User: The target is flavodoxin: MAAIQILVGSVYGGALEVAEGAAQAASNAGHQVNLTEMPNSNQLLQADQLLLVTSTTGSGELPESLLPLYEELSKQPPNLAGLPYAVIALGDSSYGDSFCAAGKLMDATFADLGAKRSLPLLELDALEFFDASEGADEWISAWVQKVSETG

The starting minibinder is: RRRYDKDKLSPEEVAEIRADHLANNHLRALLRELYGPSQSVTMADVLALRATLSPAEIAAIVAEMEALGVADF

Modelled complex:
Amino acid sequence: MAAIQILVGSVYGGALEVAEGAAQAASNAGHQVNLTEMPNSNQLLQADQLLLVTSTTGSGELPESLLPLYEELSKQPPNLAGLPYAVIALGDSSYGDSFCAAGKLMDATFADLGAKRSLPLLELDALEFFDASEGADEWISAWVQKVSETG
Amino acid sequence: RRRYDKDKLSPEEVAEIRADHLANNHLRALLRELYGPSQSVTMADVLALRATLSPAEIAAIVAEMEALGVADF
Repeated sequence: MAAIQILVGSVYGGALEVAEGAAQAASNAGHQVNLTEMPNSNQLLQADQLLLVTSTTGSGELPESLLPLYEELSKQPPNLAGLPYAVIALGDSSYGDSFCAAGKLMDATFADLGAKRSLPLLELDALEFFDASEGADEWISAWVQKVSETG
Repeated sequence: RRRYDKDKLSPEEVAEIRADHLANNHLRALLRELYGPSQSVTMADVLALRATLSPAEIAAIVAEMEALGVADF
């Protein structure tokens, strides 16, 4: 059993749907899960395991709901040493260089603060999957198994 | 379960896939507003709503979303 914090960056709800699937899978495995759509640093301080699920908006920008967290981490960087984390990044490769940019930014940010990546970043491409949740199923299963091994 | 081979997509197919995602994003946002924060919206819910719309209504939604210029994937 682990205290899992799932953080979501989404405008239209696609990333939220993926995050809800991850939350359900982790809950089914017996973990305590908290899912937050307007996160701040408090969730990081309470986490045994961290999952971030985020879309990319505009020209490679963070969803607005993640800006307060990102600004906190930049201005008042916490020490996240030893915190296991993973990121699911949604994007669309037809938009070129900004593909999954928000998720990649947050992944780099957590790593720079000392968090330890549990699985490689998942890049979900709208040009590969009509339904992003289906693109995430195998990765989510592996993530839950990894969390269970450490928790 | 629809999966694409992105290395083999024509520009027309890319445009159609983008239009589908724009329409589905609009409908997902509408359902989230209707359902409220305590109820999840699934792709099945989105497709059920989409099935009630005419092709002309879908095209109007896509045009509106394109005019807004917001990509969110």

Every structure and binding outcome here is predicted, with nothing measured.

The first round is R28E. Binder Arg28, in helix 1, lies against target Tyr12, Gly13 and Gly14 and forms a salt bridge with Glu17. Is the predicted effect on affinity positive, negative, or null?

Reply: Strongly negative. No reliable bound arrangement emerges, so there are no new contacts to read. A carboxylate would plausibly repel target Glu17.

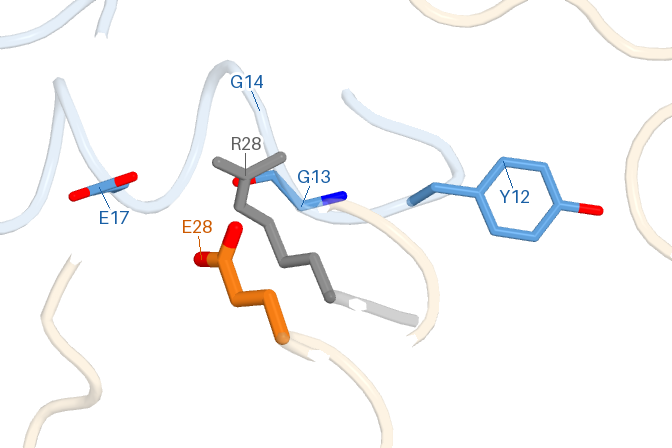
R28E, with the old side chain gray, the new one orange, and target Tyr12, Gly13, Gly14 and Glu17 blue. These views use one predicted model apiece and draw its polar contacts as dashes; the text counts only contacts that most of the models share.

User: R28K puts a different positive side chain at that same site. Describe the predicted binding consequence.

Reply: Decline, and a steep one. Again the binder finds no convincing placement. Charge alone seems insufficient, perhaps because lysine lacks arginine's flat, hydrogen-bonding guanidinium group.

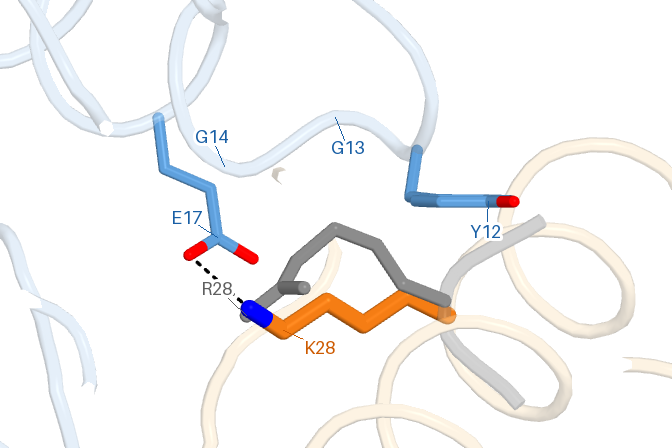
R28K beside target Tyr12, Gly13, Gly14 and Glu17.

User: Binder Ala71, in the C-terminal tail, touches target Tyr95 and shares a backbone hydrogen bond with Gly58. Does A71S lose affinity?

Reply: No, predicted affinity is preserved. Serine bonds to the Gly58 backbone but gives up Tyr95, apparently an even trade. The starting design remains the baseline.

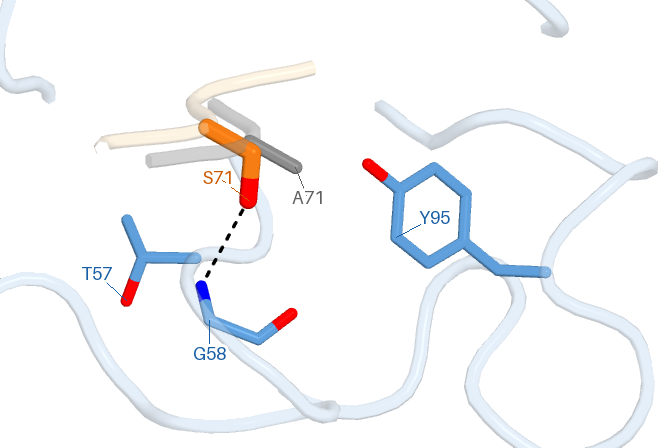
A71S near target Thr57, Gly58 and Tyr95.

User: Binder Val14, in helix 1, rests on target Leu127. Any binding benefit from V14A?

Reply: None, it's a predicted liability. Alanine hardly reaches Leu127, probably leaving it less buried. Elsewhere, binder Arg18 gains a salt bridge to target Asp92, while Arg1 loses its bridge to target Glu134 and Arg2 its packing against target Phe130.

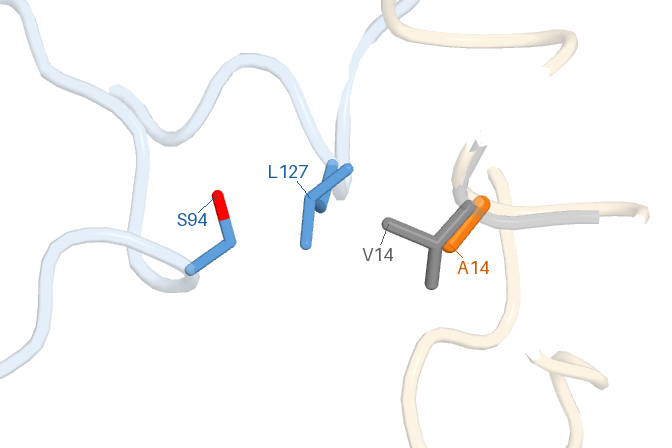
V14A with target Ser94 and Leu127.

User: Next is N25L+D72N. Binder Asn25, in helix 1, touches target Tyr12. Asp72, in the binder's tail, hydrogen-bonds to target Ser55 and the Val11 and Tyr12 backbone, and touches Thr57. Which way does affinity shift?

Reply: Downward; predicted affinity drops sharply. Leu25 still meets Tyr12, but Asn72 relocates to target Thr56, Asp92, Tyr95 and Ser98, and binder Arg28 and Ala71 lose contacts. The original pocket probably prefers a carboxylate, though neither replacement is tested alone.

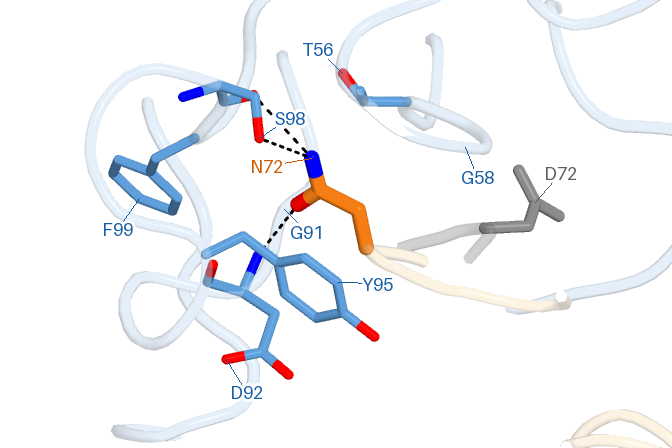
D72N, with the old binder overlaid on the new pose, near target Thr56, Asp92, Tyr95 and Ser98.

User: Binder Lys6, in the N-terminal loop, pairs with target Asp125 and touches Leu127 and Glu128. The binder's terminal Phe73 contacts target Gly91, Asp92 and Tyr95, with backbone bonds to Thr56 and Gly91. K6E+F73Y: keep or toss?

Reply: Toss; modelled binding worsens. Glu6 sits near the like charges of Asp125 and Glu128, and Tyr73 loses Tyr95 and the Gly91 bond. Binder Arg1 also loses its salt bridge, and Arg2 its backbone bond. Repulsion is a plausible cause, but either replacement could contribute.

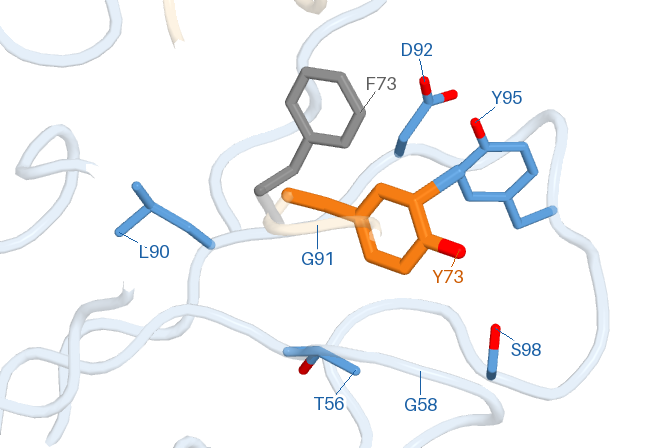
F73Y among target Thr56, Gly91, Asp92 and Tyr95.

User: Binder Arg32, in helix 1, bonds to the target's Val11 backbone, touches Gly13 and pairs with Glu37. Val41, in a binder loop, only grazes target Glu17 and Glu20. Is R32K+V41K positive, negative, or null for affinity?

Reply: Negative, by prediction. Lys32 keeps only the Glu37 salt bridge, and Lys41 merely brushes Glu17. Losing arginine's extra contacts may be the cost, though the two effects aren't separated.

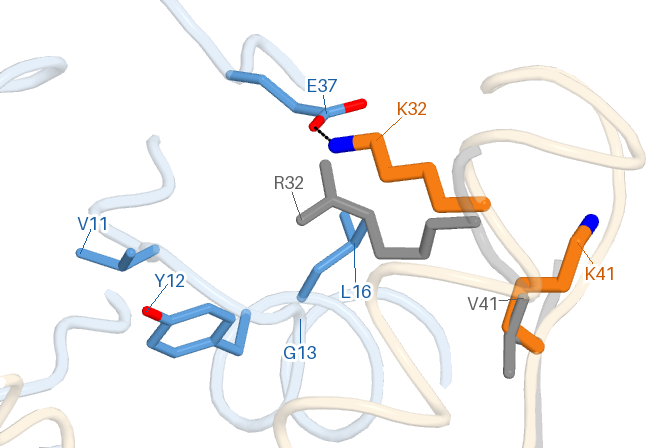
R32K+V41K with target Val11, Gly13 and Glu37.

User: Binder Leu9, in the N-terminal loop, leans on target Leu127. A verdict on the expected binding consequence of L9F?

Reply: Decline. Phenylalanine makes little contact with Leu127 despite its size, suggesting that a rigid ring fits here less well than branched leucine.

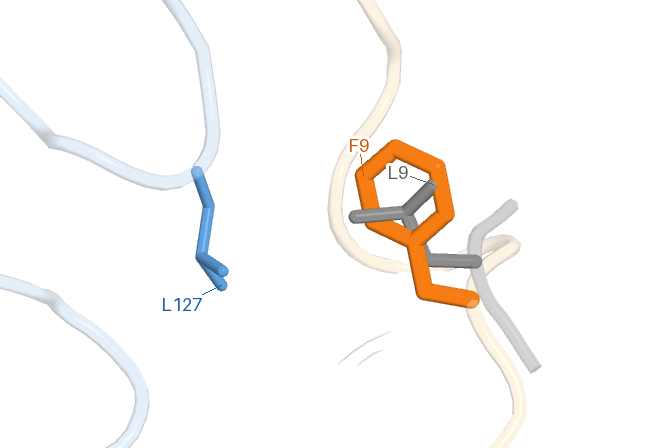
L9F beside target Leu127.

User: Binder Arg2, near the N-terminus, lies against target Phe130 and bonds to it backbone to backbone, while Ala71 still meets target Gly58 and Tyr95. Does R2K+A71S lose affinity?

Reply: No, computed affinity holds. Lys2 keeps both interactions and Ser71 bonds to Gly58. Binder Phe73 loses its bond to target Gly91 at no evident cost. Neither replacement is carried forward.

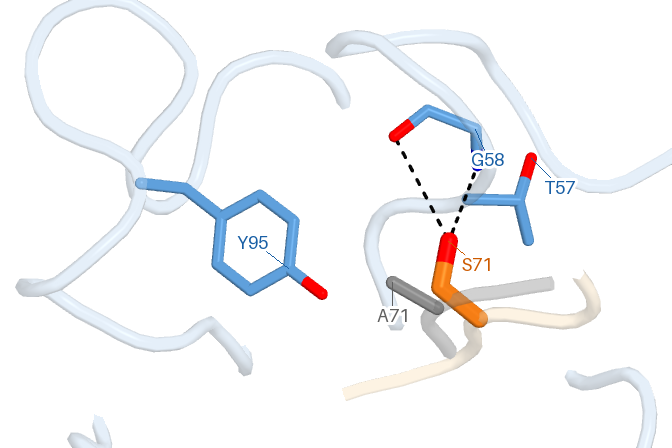
A71S with target Thr57, Gly58 and Tyr95.

User: Back to binder Arg28, which spans target Tyr12 to Gly14 and pairs with Glu17. Any benefit from R28Q?

Reply: None, it's a major predicted liability. Glutamine hydrogen-bonds to Glu17 and the Gly13 and Gly14 backbone, but the salt bridge and Tyr12 contact vanish, as does binder Phe73's bond to target Thr56. Together with glutamate and lysine, this suggests the site needs both arginine's charge and its shape.

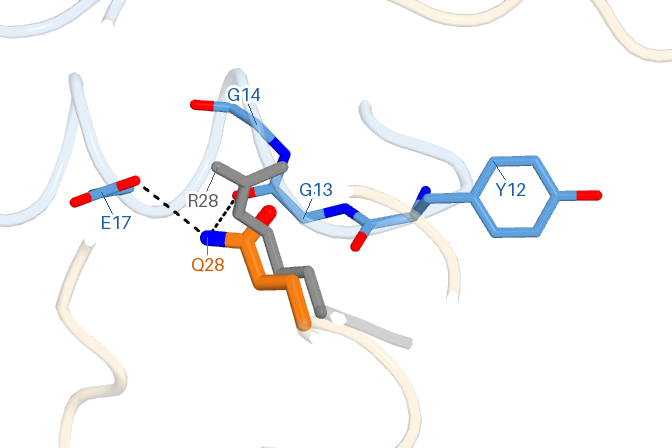
R28Q facing target Tyr12, Gly13, Gly14 and Glu17.

User: F73Q removes the binder's ring from target Gly91, Asp92 and Tyr95. Predict the direction of the affinity shift.

Reply: Upward; affinity is expected to rise. Gln73 keeps the backbone bond to target Thr56 and nestles against Thr56, Gly91 and Tyr95, although the Gly91 bond goes and binder Asp72 leaves target Thr57. A slimmer, polar side chain may suit this fairly polar pocket. F73Q joins the baseline.

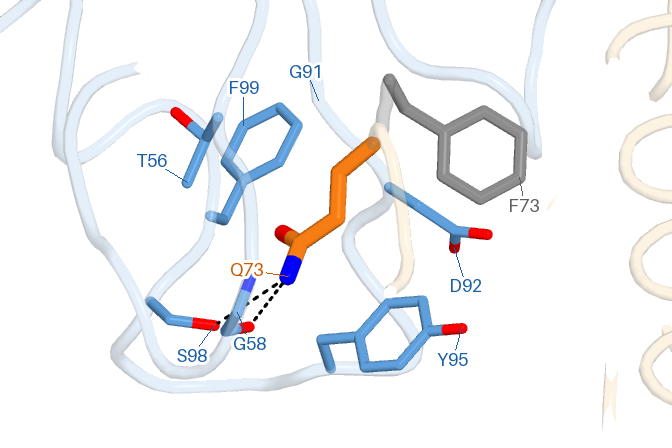
F73Q among target Thr56, Gly91, Asp92 and Tyr95.

User: In this baseline, binder Ala71 makes backbone bonds to target Thr57 and Gly58 and touches Tyr95. A71S: keep or toss?

Reply: Either; predicted binding is about the same. Ser71 retains only the Thr57 bond, and the contacts don't explain why that costs so little. The baseline keeps alanine.

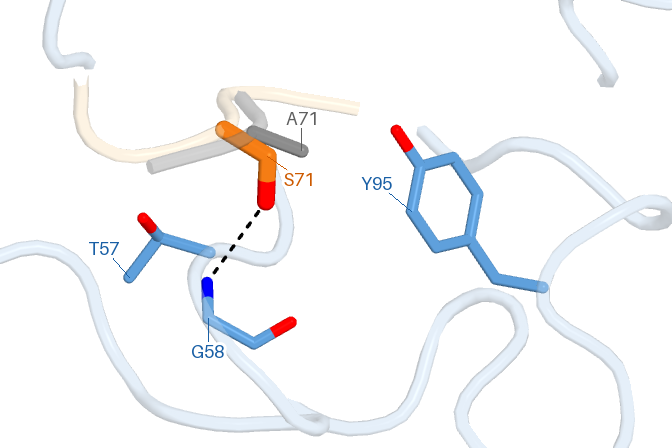
A71S alongside target Thr57, Gly58 and Tyr95.

User: N25D+A71S combines that replacement with one at binder Asn25, which rests against target Tyr12. Positive, negative, or null?

Reply: Positive for predicted affinity, and both enter the baseline. Asp25 stays against Tyr12, Ser71 bonds to target Thr57 and Gly58, and binder Asp72 gains a hydrogen bond to target Ser10. The tail may be better seated. Since A71S alone is neutral, Asp25 seems to matter, either by itself or together with serine.

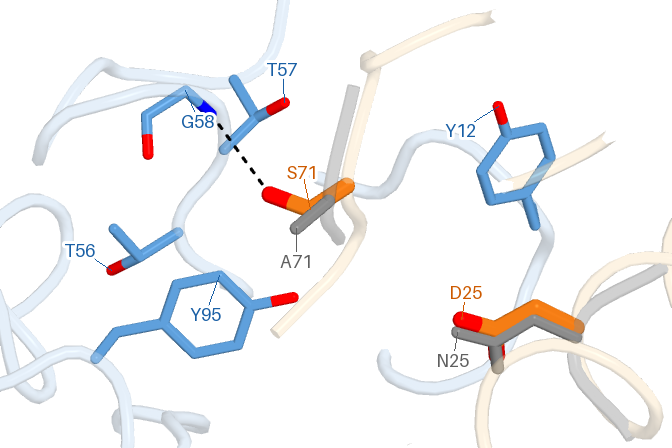
N25D+A71S with target Tyr12, Thr57, Gly58 and Tyr95.

User: Binder Arg2 still holds target Phe130, while Ser38, in a binder loop, has no lasting target contact. What is the predicted binding consequence of R2K+S38G?

Reply: None. Lys2 preserves the Phe130 interactions and Gly38 stays out of contact. Binder Arg32 loses a contact with target Leu16, apparently a minor one. The baseline stands.

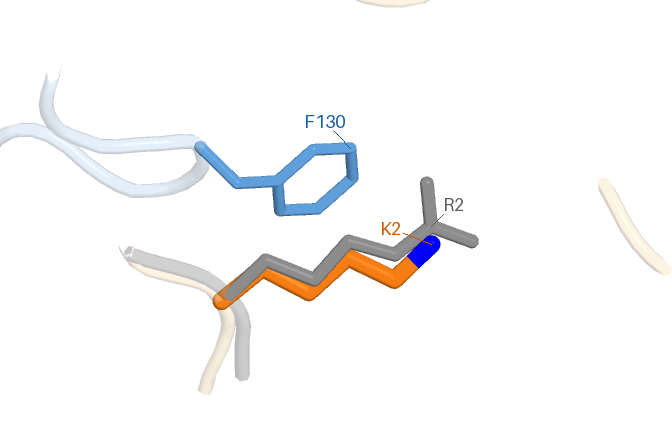
R2K next to target Phe130.

User: Does R2K alone, at that same Phe130 contact, lose affinity?

Reply: No, modelled affinity is preserved, and the baseline is unchanged. Lys2 no longer lies against Phe130 but keeps the backbone bond, which probably matters more than the side chain.

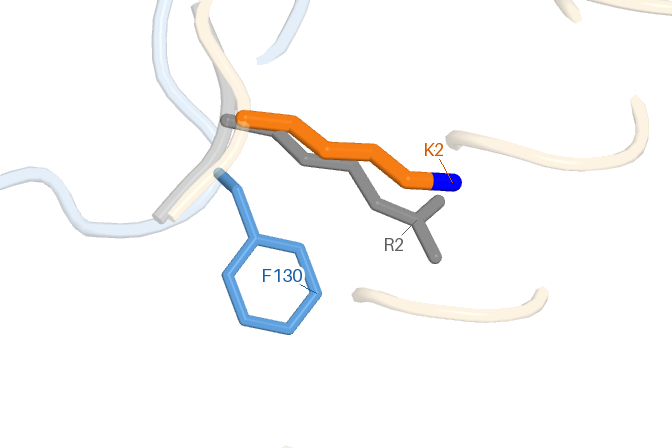
R2K and target Phe130.

User: Binder Asp5, in the N-terminal loop, makes no consistent target contact. Any benefit from D5N?

Reply: No predicted benefit, no harm. Asparagine doesn't engage the target either, which likely explains why the charge is dispensable. Asp5 stays.

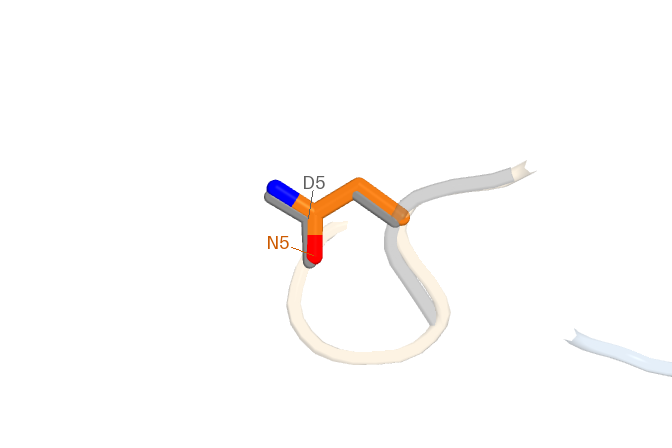
D5N, with no target residue near enough to draw.

User: Binder Ser40, in a loop, hydrogen-bonds to target Glu20. Binder Gln73 now touches target Thr56, Gly91, Asp92 and Tyr95 and bonds to the Thr56 and Gly58 backbone. Which way does S40A+Q73M move affinity?

Reply: Downward; predicted affinity drops. Ala40 scarcely meets Glu20, and Met73 keeps just the Thr56 backbone bond and the Gly91 contact. Both remove hydrogen-bonding groups, so either could be responsible.

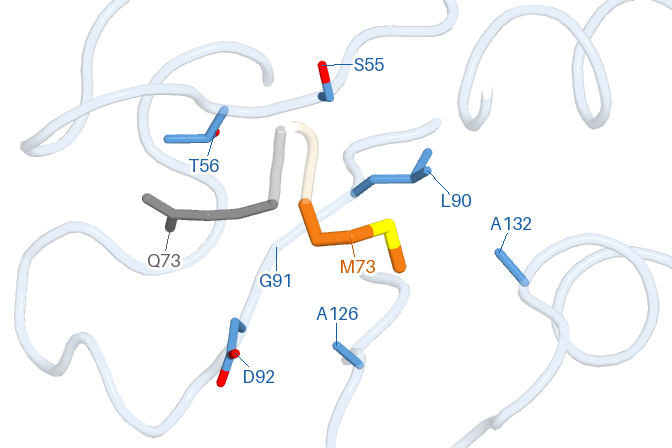
Q73M near target Thr56, Gly91 and Asp92.

User: Which design is best overall?

Reply: The one carrying N25D+A71S+F73Q, which is predicted to bind far better than the start, with a confidently modelled interface: RRRYDKDKLSPEEVAEIRADHLANDHLRALLRELYGPSQSVTMADVLALRATLSPAEIAAIVAEMEALGVSDQ

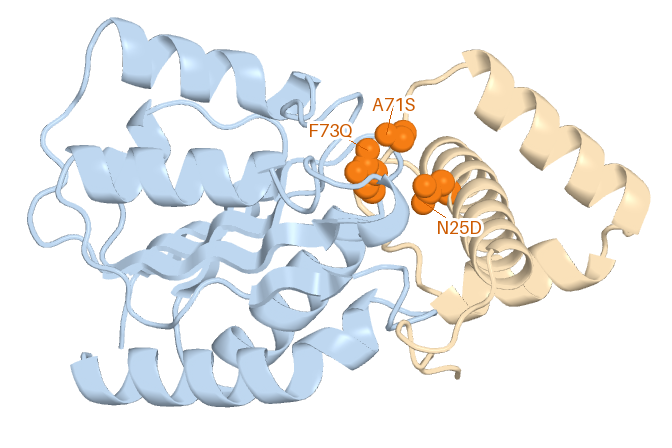
The final complex, with the target pale blue, the binder pale orange and the N25D+A71S+F73Q side chains as orange spheres.

User: What does this target want from a binder?

Reply: The predictions favor arginine at binder position 28, facing target Glu17; glutamate, lysine and glutamine all fare far worse. They also favor a polar tail, with Gln73 over phenylalanine beside target Thr56 and Tyr95, and Ser71 when accompanied by Asp25 in helix 1. Around target Leu127, they favor the medium aliphatic side chains of binder Leu9 and Val14, so avoid a ring at 9 or alanine at 14.

Less directly, paired replacements support keeping binder Asp72 against target Ser10 to Tyr12, Lys6 by target Asp125, Arg32 by target Glu37 and Ser40 by target Glu20. They argue against placing acids beside the target's acids or stripping out hydrogen-bonding groups. Binder positions 2, 5 and 38 tolerate the replacements tried.